Target, a DUF3240 domain-containing protein from Betaproteobacteria: MPDDSPAPGLVLLTLVVPVDLEEALSDLLLRAPDLAGFTVVAAEGHGTSVALVEPAERVRGYARRVYVQTVAQRARADALLAAIRAALPHANLYFWMTPVLAGGRLA

Starting antibody Fv, with each chain numbered sequentially: VH: QVQLQESGPGLVKPSETLSLTCTVSGFSVSRAHWHWVRQAPGKGLEWLGVINSAGTTNYNTPFTSRLTISVDTSKNQFSLKLSSVTAADTAVYYCARSHRRPLLHWGQGTLVTVSS VL: EIVLTQSPDFQSVTPKEKVTITCRASQSVSFFLHWYQQKPDQSPKLLIKHISELQSGIPSRFSGSGSGTDFTLTINSLEAEDAATYYCQQKLSSPYTFGQGTKLEIK

The two are predicted to dock like this:
Amino acid sequence: MPDDSPAPGLVLLTLVVPVDLEEALSDLLLRAPDLAGFTVVAAEGHGTSVALVEPAERVRGYARRVYVQTVAQRARADALLAAIRAALPHANLYFWMTPVLAGGRLA
Amino acid sequence: QVQLQESGPGLVKPSETLSLTCTVSGFSVSRAHWHWVRQAPGKGLEWLGVINSAGTTNYNTPFTSRLTISVDTSKNQFSLKLSSVTAADTAVYYCARSHRRPLLHWGQGTLVTVSS
Amino acid sequence: EIVLTQSPDFQSVTPKEKVTITCRASQSVSFFLHWYQQKPDQSPKLLIKHISELQSGIPSRFSGSGSGTDFTLTINSLEAEDAATYYCQQKLSSPYTFGQGTKLEIK
Repeated sequence: MPDDSPAPGLVLLTLVVPVDLEEALSDLLLRAPDLAGFTVVAAEGHGTSVALVEPAERVRGYARRVYVQTVAQRARADALLAAIRAALPHANLYFWMTPVLAGGRLA
Repeated sequence: QVQLQESGPGLVKPSETLSLTCTVSGFSVSRAHWHWVRQAPGKGLEWLGVINSAGTTNYNTPFTSRLTISVDTSKNQFSLKLSSVTAADTAVYYCARSHRRPLLHWGQGTLVTVSS
Repeated sequence: EIVLTQSPDFQSVTPKEKVTITCRASQSVSFFLHWYQQKPDQSPKLLIKHISELQSGIPSRFSGSGSGTDFTLTINSLEAEDAATYYCQQKLSSPYTFGQGTKLEIK
């Protein structure tokens, strides 16, 4: 039976970023040492708790957000969050981590 | 080695749409953030907007109703459309790249004149 | 919107002199403050990123300093080729505004 335990300490860190802060976050992440990379995903914020503040958002009825995602060891993800908090102390960012069960190149 | 080149009509009539294309060579347009910046004659730089690698756009406030930035990955280009132009939109238009750095790579700029 | 105010608007300078250009932000921009040089009929060129990091290929007579809201570009021994217009830009938060520019001319 193969061991299907998750890779120790490996997580997917997801950040929900307002579009106006995405450049600063990308800049910060690209300066971080040892980060393998990150993926940017377009997203829409819906629901009664999502504030619509830009004129374009008020016209279309939903808020645009960007998900920024990176796979990293838990300690590295925690260090990235600390660096983000230090550089962007007043940013309205949301995050979560999910365990990564397995990852790698198929070929 | 990354090179950016603006192209499009140099003259646009008032109330029409200004349309410009930036051709990217030496790098994939899908892997960076792409900006438009303009400069009216004798004036300073004005940031217009950006499109990121996921296709999300962000525009400077006065332009949110008139500006569209888009990407054509098949041609390795990104573009600007500015509707309902007036003489105040006469400027040199620059395309620029911001990946890993502030605006490091700039096109040479193209003058667009809005005149009857 | 974060407004950047440069000082002076214009300065006539003598070669070999030290030149100081200031940029004041209407609110903190953290370290997301950058400087560009624009010579006549040319595109802007990145000089300094993140307040004080000299871009590759830029002469060491250029330096940057400051924090938060007050920033300075310094040319320690002016050369004739440094006659240009200089712009600060913040990239903390969209819109990514520029200062109004400082034009340097040689006496």

All structures and outcomes here are predicted rather than measured, and real binding may differ.

## Step 1: light-chain 93

Problem: Is the light-chain S93K variant expected to keep, gain or lose binding?

Solution: It is predicted to gain binding and becomes the parent sequence. Serine only grazes target D20 and L21, whereas lysine packs against both and forms a salt bridge with D20. Its reach and charge plausibly outweigh the hydrogen bonds lost from heavy-chain H33 to target E22 and heavy-chain H35 to target E23.

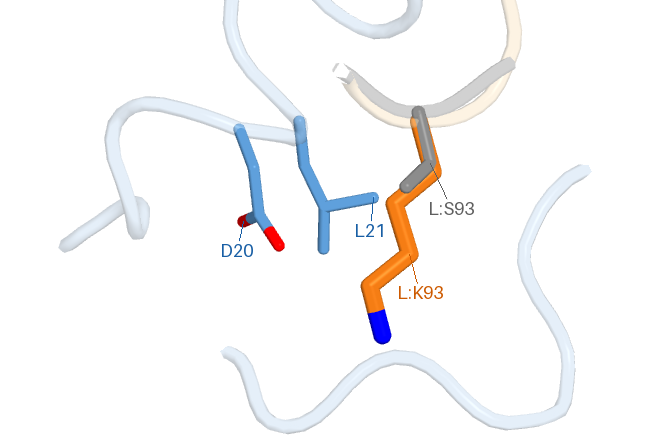
Light-chain S93K, with the old side chain gray, the new one orange, and target D20 and L21 blue. Here and below, any dashes link polar atoms that lie close in one sampled model; the discussion ignores those that don't recur across predictions.

## Step 2: heavy-chain 58

Problem: True or false: relative to the parent sequence, heavy-chain N58S would favor binding.

Solution: False; it is predicted to disfavor binding and is dropped. Asparagine in CDR-H2 rests against target V19, which the shorter serine hardly reaches. That loss may be responsible, even though heavy-chain H35 regains its bond to target E23.

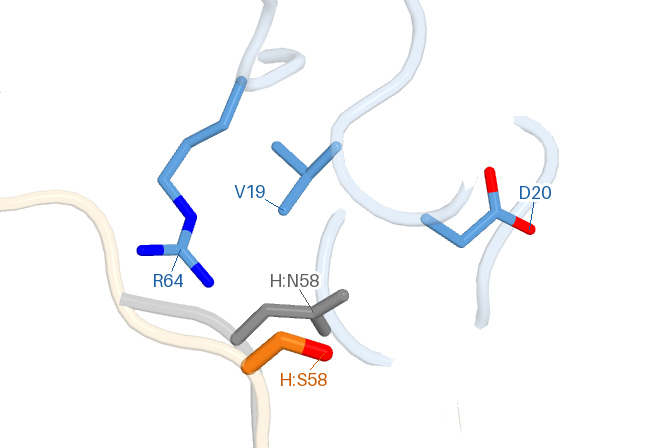
Heavy-chain N58S beside target V19, D20 and R64.

## Step 3: heavy-chain 98

Problem: How would you characterise the impact of heavy-chain S98N on the bound state?

Solution: The modelled bound state is stabilised, and the swap is kept. Either residue at this CDR-H3 position hydrogen-bonds to target E23. Heavy-chain H35 gains a bond to E23 too, while light-chain Y96 loses its bond to the target D20 backbone, so the contacts offer no clear explanation.

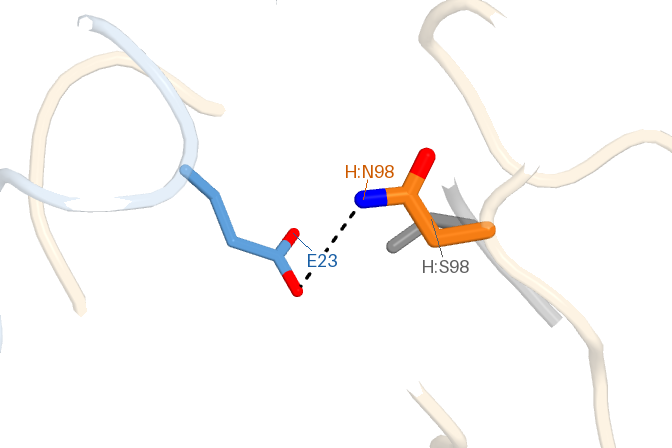
Heavy-chain S98N beside target E23.

## Step 4: light-chain 30

Problem: Could light-chain S30V boost affinity for the target?

Solution: No, predicted binding stays about level, and serine remains. Valine lacks the hydroxyl that links this CDR-L1 position to the target A87 backbone. Gains elsewhere may compensate: heavy-chain H33 bonds to target E22, and heavy-chain N58 settles against target V19.

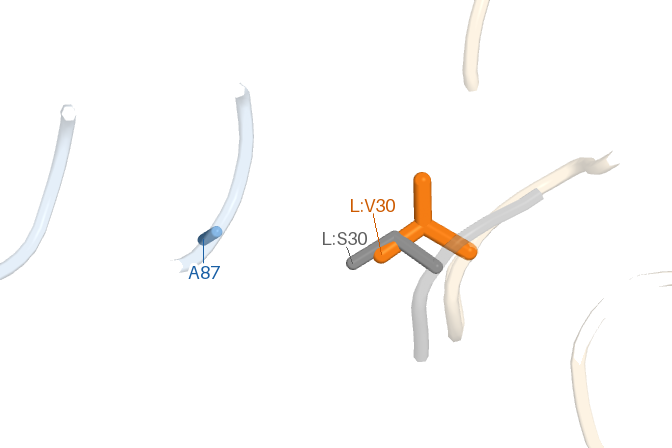
Light-chain S30V beside target A87.

## Step 5: light-chain 31

Problem: Should I expect light-chain F31L to leave binding intact, or change it?

Solution: Binding is expected to stay roughly intact, and the parent sequence stands. Phenylalanine lies against target R31 and A87. Leucine holds only R31, but neighboring light-chain F32 picks up target L28, suggesting that the patch can manage without a ring at position 31.

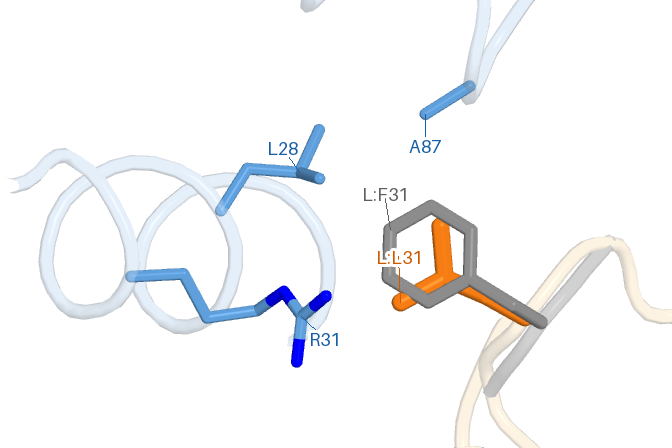
Light-chain F31L beside target L28, R31 and A87.

## Step 6: light-chain 50

Problem: Is the light-chain H50Q variant expected to keep, gain or lose binding?

Solution: It is predicted to lose binding, so histidine stays. This CDR-L2 histidine packs against and hydrogen-bonds to both target D27 and R31, while glutamine engages only R31. Among other shifts, light-chain F32 loses its packing with target D27, and heavy-chain N98 trades its bond to target E23 for packing. The looser hold on D27 is a plausible cause.

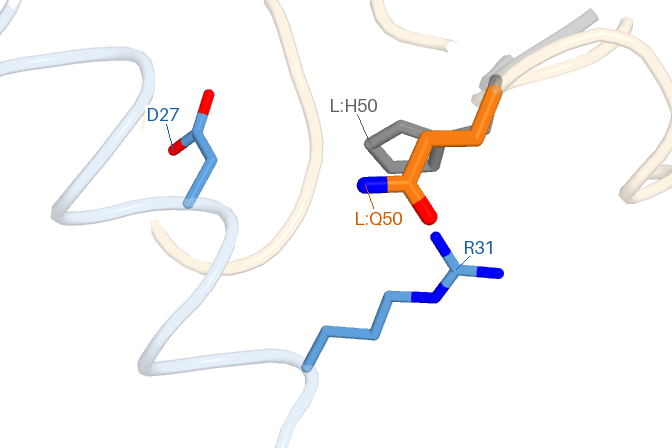
Light-chain H50Q beside target D27 and R31.

## Step 7: heavy-chain 58

Problem: True or false: relative to the parent sequence, heavy-chain N58G would favor binding.

Solution: False; computed binding weakens, and asparagine stays. Here asparagine only brushes target V19, D20 and R64, and glycine makes no lasting contact. Together with N58S, this suggests that shortening the side chain is costly, though such faint contacts explain little.

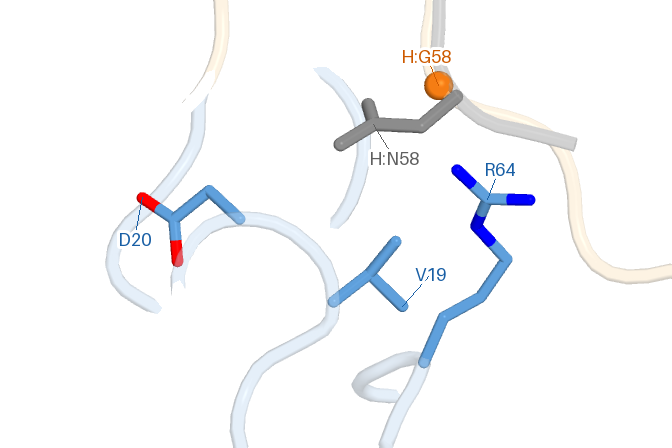
Heavy-chain N58G beside target V19, D20 and R64.

## Step 8: heavy-chain 33

Problem: How would you characterise the impact of heavy-chain H33T on the bound state?

Solution: The bound state is predicted to be stabilised, and threonine joins the parent sequence. This CDR-H1 position keeps its packing against target E23 but gives up the hydrogen bond to it. A smaller residue may fit more easily, but the contacts alone do not account for the gain.

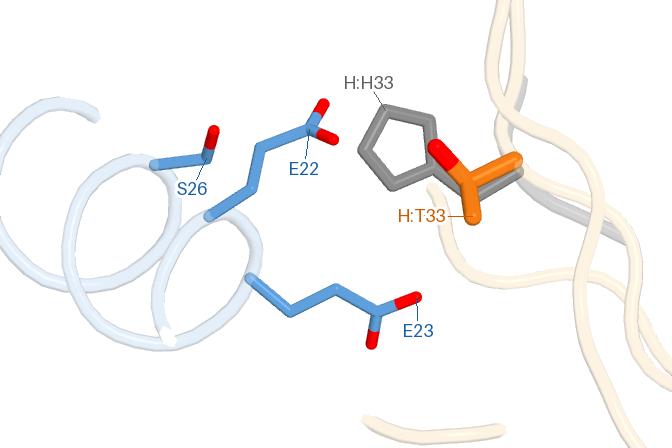
Heavy-chain H33T beside target E22, E23 and S26.

## Step 9: heavy-chain 98

Problem: Could heavy-chain N98L boost affinity for the target?

Solution: No, modelled binding is about the same, and the swap is not adopted. Asparagine by now only skims target E23, and leucine has no consistent contact, so there is apparently little to lose by removing the polar group.

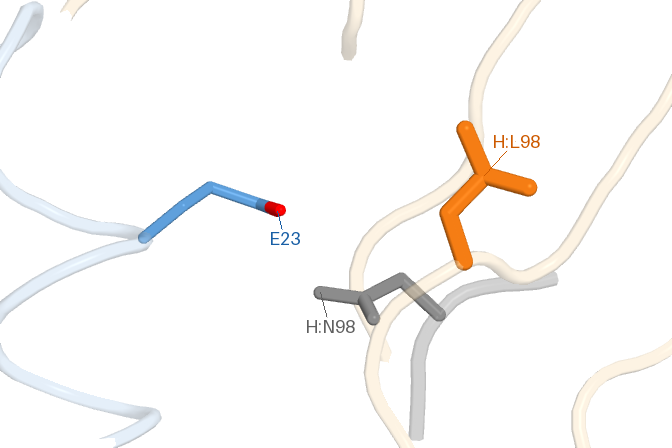
Heavy-chain N98L beside target E23.

## Step 10: heavy-chain 33 and 101

Problem: Should I expect heavy-chain T33N and R101G together to leave binding intact, or change it?

Solution: The predicted change is for the better, and both carry forward. The asparagine amide adds hydrogen bonds to target E22 and E23, although heavy-chain N52 loses its bond to E22. In CDR-H3, the arginine has no stable target contact, and the glycine replacing it just grazes target D27. The new bonds may help, as may a more flexible loop, but neither swap can be credited alone.

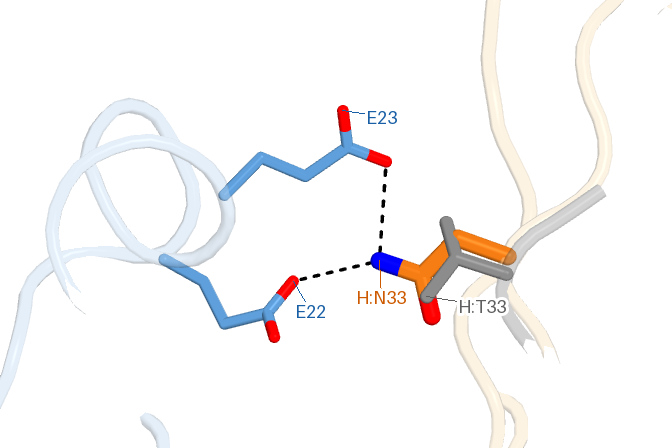
Heavy-chain T33N beside target E22 and E23.

## Step 11: heavy-chain 56, light-chain 50 and 91

Problem: Is a variant combining heavy-chain T56V with light-chain H50N and K91N expected to keep, gain or lose binding?

Solution: It is predicted to lose binding heavily, and all three are discarded. In the parent sequence, heavy-chain T56 leans on target V19, light-chain H50 bonds to target D27 and R31, and light-chain K91 forms a salt bridge with target E23. The variant cannot be placed reliably on the target, so its contacts are unknown. Removing the charge pair and the histidine could both matter, but their effects cannot be separated from T56V.

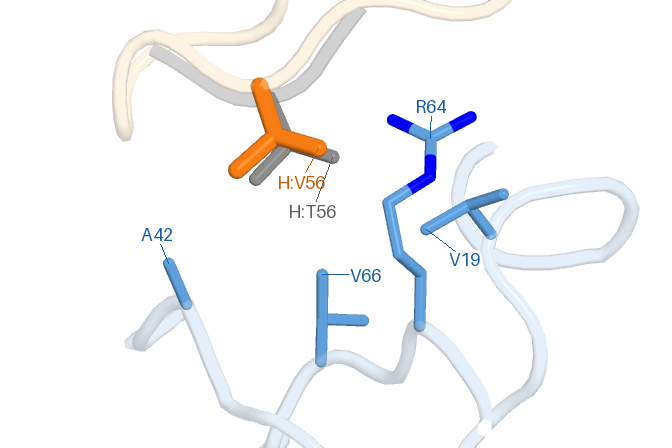
Heavy-chain T56V, overlaid on the parent sequence's pose, beside target V19, A42, R64 and V66.

## Step 12: heavy-chain 98 and 100, light-chain 94

Problem: True or false: heavy-chain N98L and R100G with light-chain S94A would favor binding.

Solution: True, by prediction, and all three enter the parent sequence. Before and after, heavy-chain 98 packs against target E23, heavy-chain 100 brushes target D27 and L30, and light-chain 94 holds target D20 through packing and a backbone-to-backbone hydrogen bond, which needs no hydroxyl. The benefit may be indirect, as heavy-chain N52 and N58 gain bonds to target E22 and D20, respectively. N98L alone is about neutral in step 9, and no single swap can be credited here.

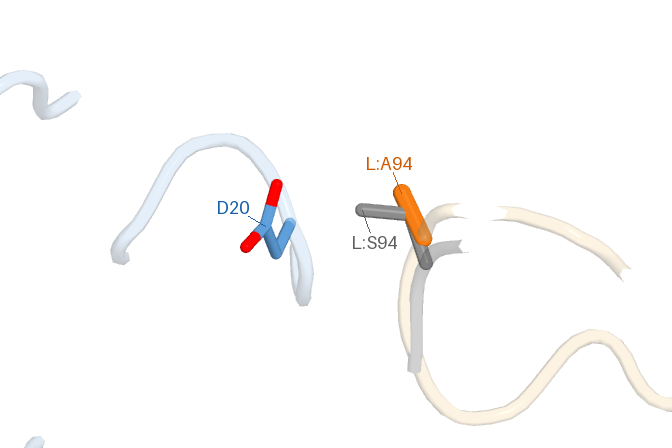
Light-chain S94A beside target D20.

## Step 13: heavy-chain 54

Problem: How would you characterise the impact of heavy-chain A54Y on the bound state?

Solution: The computed bound state is destabilised, so alanine stays. This small CDR-H2 residue nestles against the target strand at V40, V41 and A42, while tyrosine keeps only V40. Heavy-chain N52 and light-chain F32 also lose packing with target E22 and L28, respectively, suggesting that the bulky ring disturbs the wider fit.

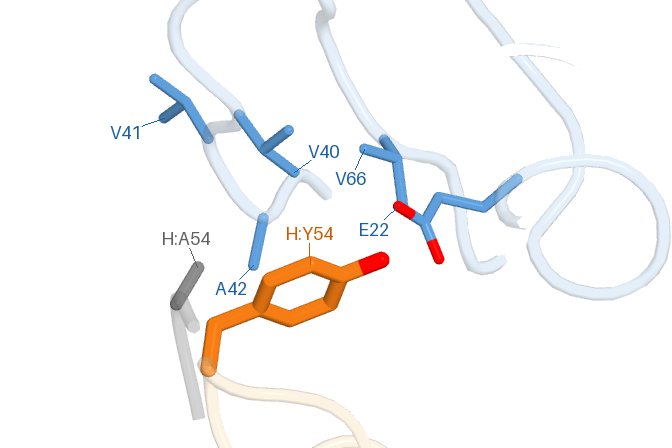
Heavy-chain A54Y beside target E22, V40, V41, A42 and V66.

## Step 14: light-chain 50

Problem: Could light-chain H50K boost affinity for the target?

Solution: No, it is predicted to reduce binding and is set aside. Lysine forms a salt bridge with target D27, but loses histidine's hydrogen bond to target R31 and brings a like charge close to that arginine. As with glutamine, the likely problem is serving only half of an oppositely charged pair.

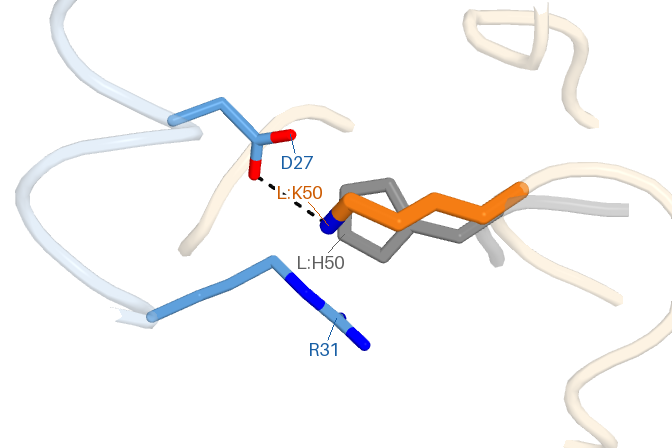
Light-chain H50K beside target D27 and R31.

## Step 15: heavy-chain 57, light-chain 30 and 96

Problem: Should I expect heavy-chain T57R with light-chain S30R and Y96I to leave binding intact, or change it?

Solution: Predicted binding changes greatly for the worse, and none is kept. Heavy-chain 57 retains its backbone bond to target R64. Light-chain 30 shifts its hydrogen bond from the backbone of target A87 to that of A86 and rests against target P89. Isoleucine at light-chain 96 scarcely reaches target E23, where tyrosine packs, and heavy-chain L98 loses its packing there too. Uncovering E23 may contribute, though no swap is tested alone.

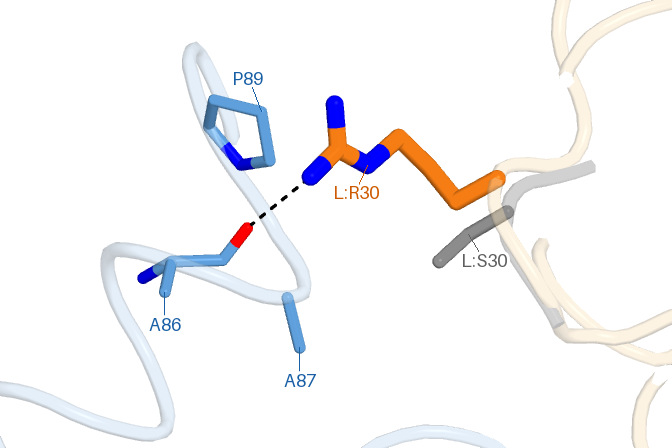
Light-chain S30R beside target A86, A87 and P89.

## What the target wants

The best design comes from step 12 and is predicted to bind far better than the start. It carries heavy-chain H33N, S98L, R100G and R101G, with light-chain S93K and S94A.

Its sequence: VH: QVQLQESGPGLVKPSETLSLTCTVSGFSVSRANWHWVRQAPGKGLEWLGVINSAGTTNYNTPFTSRLTISVDTSKNQFSLKLSSVTAADTAVYYCARLHGGPLLHWGQGTLVTVSS VL: EIVLTQSPDFQSVTPKEKVTITCRASQSVSFFLHWYQQKPDQSPKLLIKHISELQSGIPSRFSGSGSGTDFTLTINSLEAEDAATYYCQQKLKAPYTFGQGTKLEIK

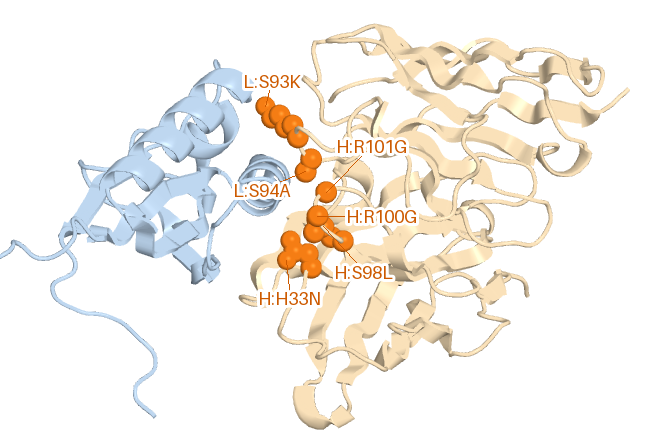
The whole final complex, with the target pale blue, the binder pale orange and side chains that differ from the start as orange spheres.

The predictions favor surrounding the target's acidic helical residues D20, E22 and E23 with hydrogen-bond donors and positive charge. Heavy-chain N33, H35, N52 and N58 supply the donors, and light-chain K91 pairs with target E23, against which light-chain Y96 packs. A long lysine suits light-chain 93, where it lies along target D20 and L21, although its salt bridge is absent from the final model.

Elsewhere, they favor histidine at light-chain 50 to span target D27 and R31, and a small residue at heavy-chain 54 against the strand. The best design also keeps light-chain E53 paired with target R31 and light-chain F32 against target A24, L28 and L88. Light-chain 30 and 31 tolerate valine and leucine, respectively.

The predictions argue against shortening heavy-chain 58, putting a bulky ring at heavy-chain 54, or using glutamine or lysine at light-chain 50. Both large predicted losses involve replacing a partner of target E23, light-chain K91 or Y96, so these are prudent to keep, though neither is changed in isolation.